Student: Which surface of the target does this binder cover? The target is a DUF1579 domain-containing protein from Bryopsida, possibly just one domain of it, and the binder is an 82-residue minibinder.

Target: MGCNCSKTPPPEEFRKAVGTWRGTNSEGATVTFVLFSEGSFYYARESGSTKVSYQGPINKWSGGNFDSKPCCFCSWHFELDKPVDGPDGLTMEVNGVRLNYAGIPSVIA

Starting binder: DNNYEGKSIINVEDDGYEYRLVIDPEDGISKLSILSKFYPNGDYRYVLIVLLFMKDGKLKFEETEELKKYSDIINKMLDFIQ

In silico complex, binder last:
Amino acid sequence: MGCNCSKTPPPEEFRKAVGTWRGTNSEGATVTFVLFSEGSFYYARESGSTKVSYQGPINKWSGGNFDSKPCCFCSWHFELDKPVDGPDGLTMEVNGVRLNYAGIPSVIA
Amino acid sequence: DNNYEGKSIINVEDDGYEYRLVIDPEDGISKLSILSKFYPNGDYRYVLIVLLFMKDGKLKFEETEELKKYSDIINKMLDFIQ
């Protein structure tokens, strides 16, 4: 089976991961991750005058990890831990970068 | 911006240009748009549409003279997803 645009919603135990998450990675770049309840995502990294972002449907979940296949031969992989409360609000790790909750799902172009 | 449902999008903003790659998993042809951000008021100007096609399992584009100065970023974007 080739490419597929089906969306798979997050599993129940990751319902609190739905939202906008923002932080800074170890290199000083701003990282934004957005998870939508219907099973799509947006990810962006911004440093200096360069911003790279990608978004698409989530095809498969395994716990807090998901795959998105933009084409038949490629896959974007994301690993989430469960959101946890901290002194400065809710946080969640995305691909090893600790992010702070920043609101409902929203992508600002 | 319309009809992106079910599609994947890669966007690169670099040095006053925006490169947008829209990937349709159901279609053998995708497009990459290049927009210049630089107007005095910050508005974009539509620059080029680059048609992409599959050949030998890889996304490729026809590199015309007009595309020569954009090729490095385009190729890096294509390498990113392949």

Tutor: The binder's first strand pairs with the target's strand from T50 to Q55, while other side chains reach the target's P70, F73, W76 and cysteine-rich N-terminus. All structures and binding effects here come from prediction, not laboratory measurement.

Student: Each trial changes the parent sequence, the best binder so far. Does N11P, in the first strand, gain or lose predicted affinity?

Tutor: It loses a great deal. Binder N11 makes a backbone hydrogen bond with target S53, whereas the variant has no reliable placement. Proline lacks an amide hydrogen and fits strands poorly, so it probably disrupts the pairing.

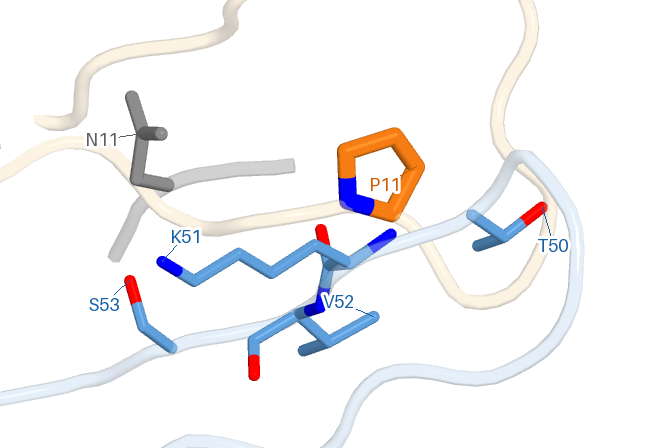
N11P overlaid on the parent's pose near target K51, V52 and S53, with the old side chain gray, the new one orange and target residues blue. Each close-up shows one of several predicted models, with close polar atoms joined by dashes; the discussion ignores those that don't recur across predictions.

Student: Does S8E, in the same strand, favour binding or disfavour it?

Tutor: It strongly disfavours it in the model. Binder S8 nestles against target P70 and W76, and with glutamate the docking becomes uncertain. A longer, charged side chain may not fit beside those rings.

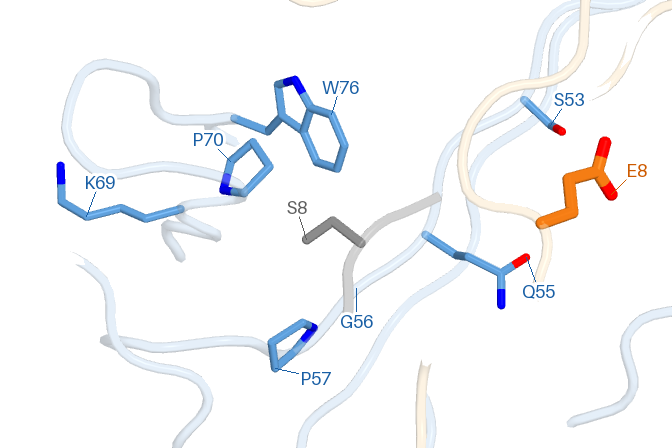
S8E overlaid on the parent's pose near target P70 and W76.

Student: Would you expect I10T to loosen the hold?

Tutor: Yes, considerably, by prediction. I10, also in the first strand, rests on target W76, and no trustworthy pose emerges with threonine. Threonine keeps the branched shape but is smaller and polar, which suggests that hydrophobic contact matters here.

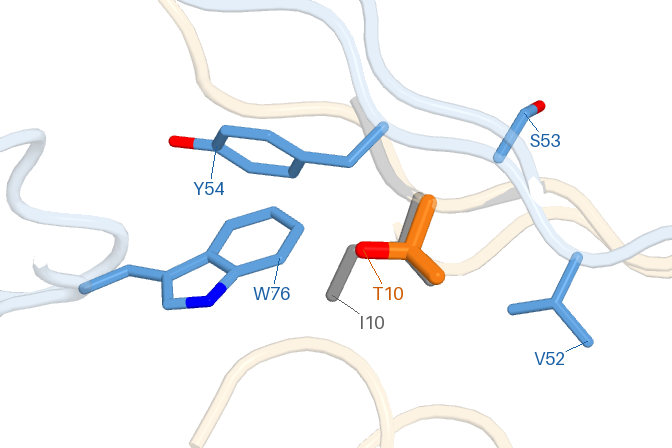
I10T with target V52, Y54 and W76.

Student: What happens to affinity with G6W?

Tutor: Computed affinity falls sharply. G6, in the loop before that strand, only grazes target C5 and P57, and the variant cannot be placed with confidence. Tryptophan may be too bulky, or the loop may need glycine's flexibility.

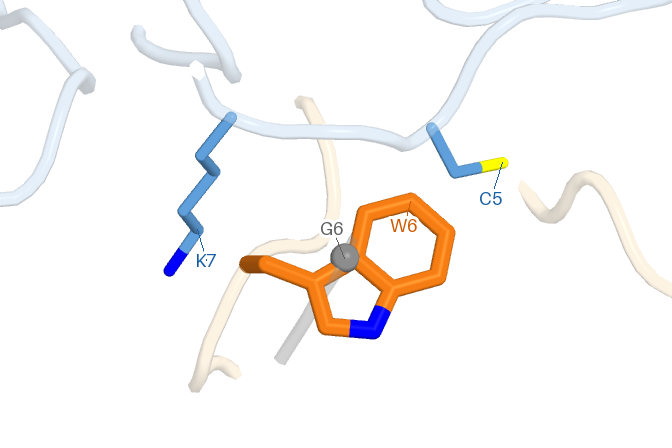
G6W with target C5 and K7.

Student: Is N11H favourable?

Tutor: It is predicted to be very unfavourable. Yet H11 keeps the backbone bond to target S53, and binder I10, D14 and F80 gain contact with target Y54, T50 and V52, respectively. The contacts do not explain this loss.

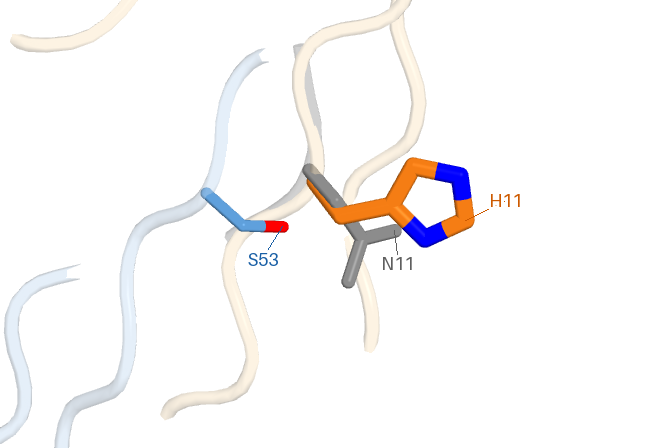
N11H with target S53.

Student: Does I81V, in the binder's helix, loosen its grip?

Tutor: No, the modelled grip tightens, and I81V enters the parent sequence. I81 lies against target W76, while V81 meets P70 instead. The shorter side chain is still hydrophobic and perhaps fits more easily between the rings.

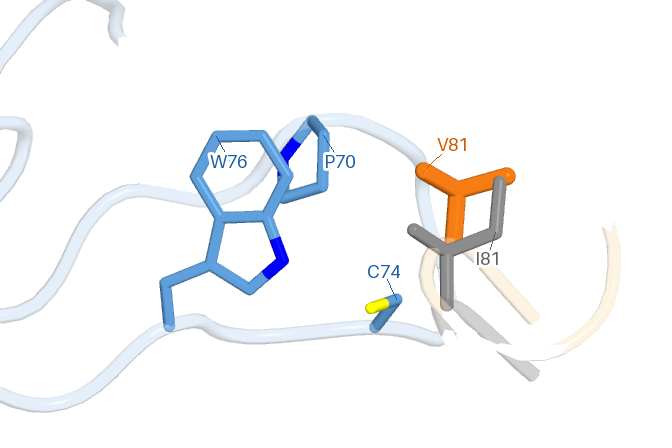
I81V with target P70, C74 and W76.

Student: Does K7F gain or lose affinity?

Tutor: It loses heavily in the prediction. The binder's loop residue K7 merely brushes target Q55, G56 and P57, and phenylalanine leaves the binding position unresolved. Such light contacts explain little, though this spot may prefer a flexible, charged residue.

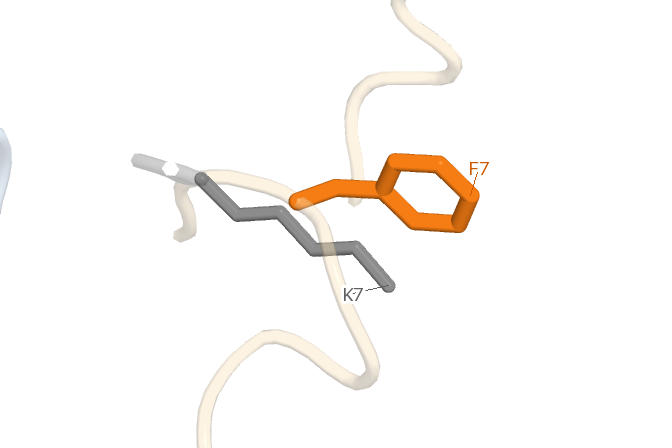
K7F, with no target residue close enough to be drawn.

Student: Does D1M help or hinder binding?

Tutor: Neither, the prediction suggests, so the parent sequence stays. At the binder's tip, D1 hardly reaches target V107, while methionine lies against Q55. A contact from a presumably mobile chain end may be worth little.

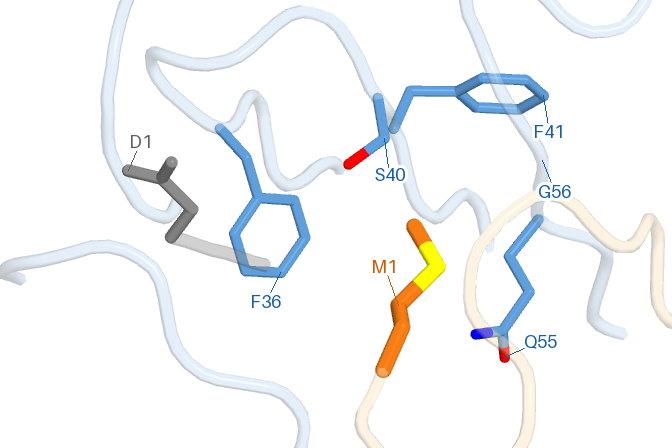
D1M near target F36, Q55 and G56, with the old binder overlaid on the new pose.

Student: Would G28Q weaken the hold?

Tutor: No, it strengthens the predicted hold and is carried forward. Binder G28, in a loop, has no lasting target contact, but glutamine reaches C72 and F73. The pose also shifts. Binder S8 now lies against target Y54 and hydrogen-bonds to it and to the P70 backbone. Binder S8 and I10 leave W76, and I9 loses its packing against Q55. Glutamine's reach plausibly supplies a new anchor, though the rearrangement may contribute too.

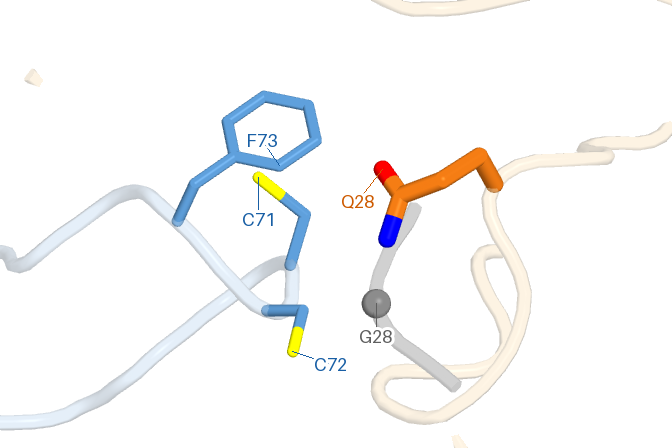
G28Q with target C71, C72 and F73, with the old binder overlaid on the new pose.

Student: How does affinity respond to L32N?

Tutor: Predicted affinity rises, and this change is kept too. The binder's loop residue L32 makes no consistent contact, and asparagine only skims target F73. Elsewhere, binder D15 gains a backbone bond with target S49, E13 settles against K51, and I34 meets C71. Binder I23 and L59 lose C71, and S8 loses its bond to P70. The benefit therefore looks indirect, perhaps through the loop's shape.

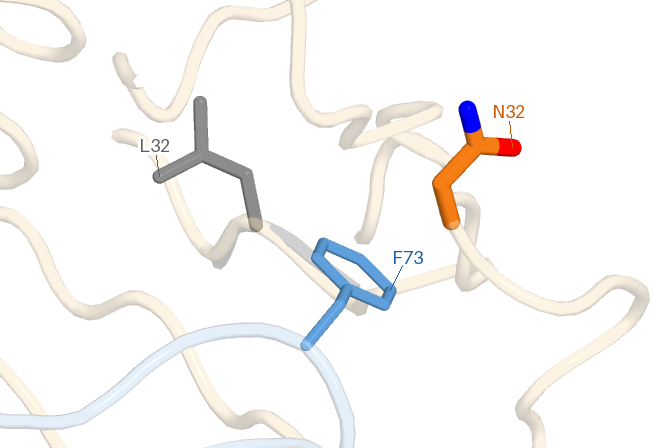
L32N with target F73, with the old binder overlaid on the new pose.

Student: Does D15N favour binding?

Tutor: It seems neutral in the model and is not adopted. Just past the first strand, both residues bond with target S49 through the backbone, and asparagine adds another hydrogen bond to it. That bond may simply replace one with water.

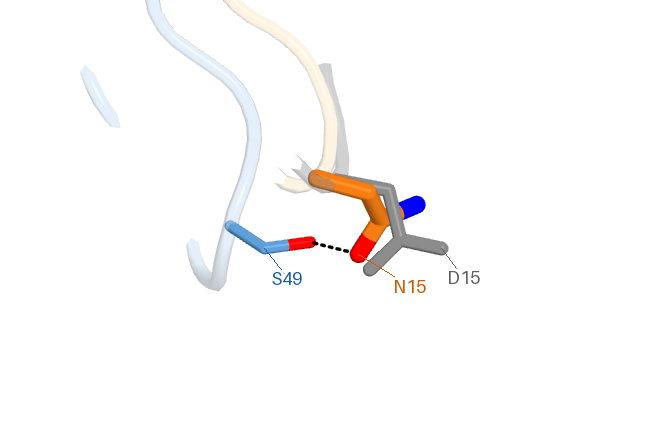
D15N with target S49.

Student: Would E26D loosen the hold?

Tutor: No, the expected hold is about the same, so E26 stays. This binder loop residue has faint contact with target M1 and G2, which the shorter aspartate does not sustain. Binder E13 also loses its packing against K51. Neither contact appears essential.

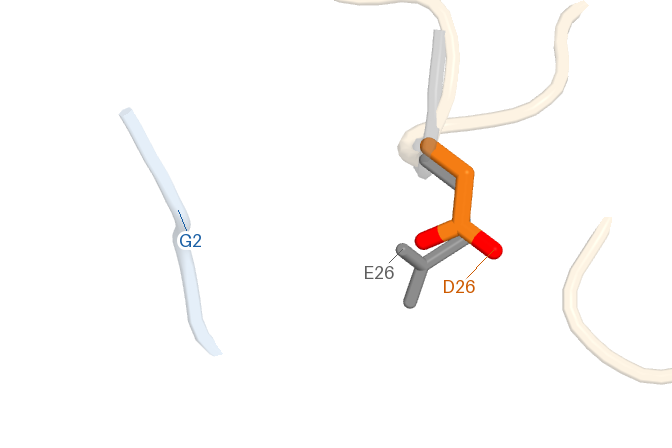
E26D with target G2.

Student: Does S8F gain or lose affinity?

Tutor: It suffers a large predicted loss. Binder S8 sits against target Y54 and P70 and hydrogen-bonds to Y54, while the variant finds no dependable pose. Phenylalanine and glutamate differ in chemistry but both exceed serine in size, so space is probably tight.

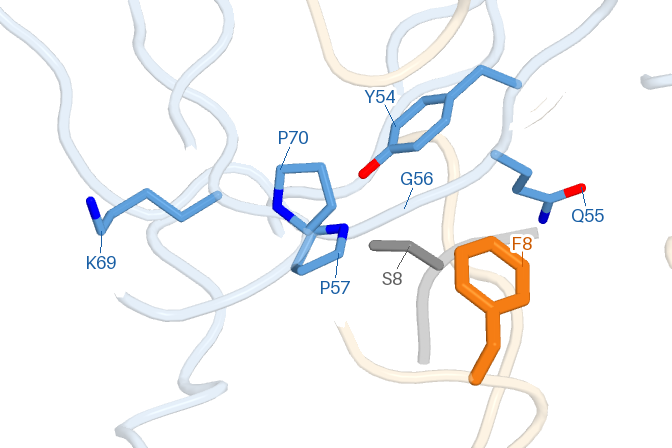
S8F overlaid on the parent's pose near target Y54, K69 and P70.

Student: Is N11H favourable or unfavourable in the current parent sequence?

Tutor: Neither, by prediction, and it is not kept. The backbone bond to target S53 persists, while binder E13 loses its packing against K51. The same change is very costly in the starting binder, so its effect apparently depends on the surrounding design.

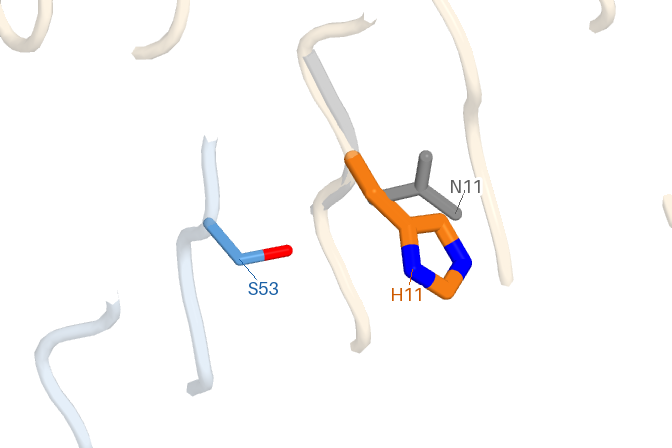
N11H in the updated parent sequence, with target S53.

Student: Does I9V slacken the grip?

Tutor: No, the computed grip is essentially unchanged, and I9 stays. Valine preserves this strand position's backbone bond with target Q55, and binder D15 gains a hydrogen bond to S49. Both side chains are branched and suit strands, which probably makes them interchangeable.

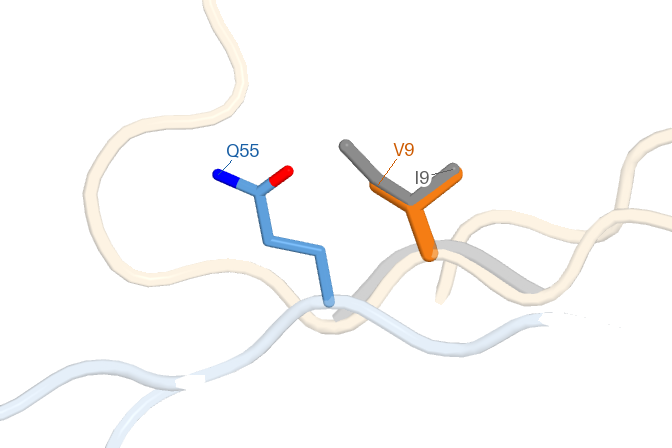
I9V with target Q55.

Student: What does E13Y do to affinity?

Tutor: It lowers predicted affinity greatly. Binder E13 pairs with the backbone of target K51 and lies against that residue, but tyrosine yields no credible docking. Losing a negative charge beside lysine could be responsible, as could the ring's bulk.

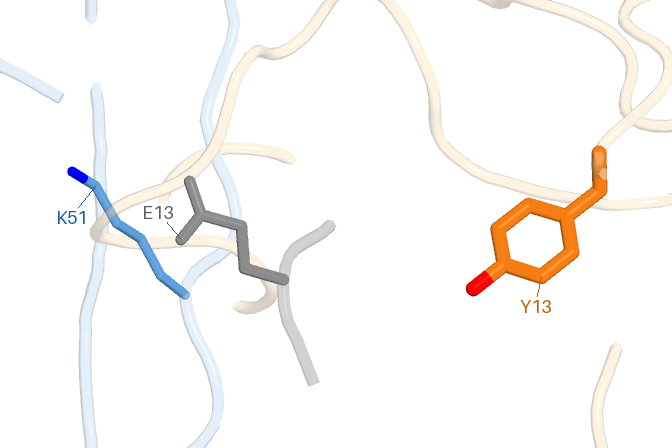
E13Y overlaid on the parent's pose near target K51.

Student: Which design comes out best overall?

Tutor: The one carrying G28Q/L32N/I81V. It is predicted to bind far better than the start, with a confidently modelled interface.

Final binder: DNNYEGKSIINVEDDGYEYRLVIDPEDQISKNSILSKFYPNGDYRYVLIVLLFMKDGKLKFEETEELKKYSDIINKMLDFVQ

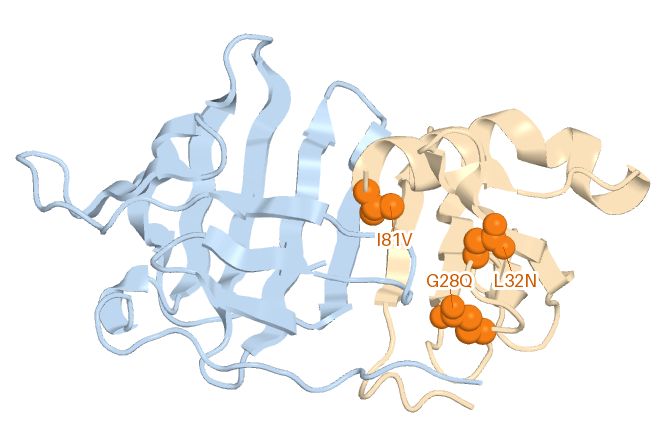
The final complex, with the target pale blue, the binder pale orange and side chains that differ from the start as orange spheres.

Student: So what does this target want from a binder?

Tutor: The predictions favour a strand whose backbone pairs with target Q55, S53, K51 and S49, through binder positions 9, 11, 13 and 15. Along it, they favour a small serine at 8, a hydrophobic residue at 10 against target Y54, and glutamate at 13 beside K51.

In the final model, the binder's helix adds F80 across a patch including target Y43, V52, Y54 and W76, with the compact V81 now against Y54 and W76. Binder I34, M54 and L59 offer hydrophobic surfaces to target F73, while Q28 contacts it and hydrogen-bonds to the C72 backbone. Asparagine is preferred to leucine at binder position 32.

The predictions argue against proline at 11, larger residues at 8, threonine at 10, and the aromatics tried at 6, 7 and 13. Histidine at 11 is at best neutral, and extra contacts at positions 1 and 15 bring no clear predicted gain.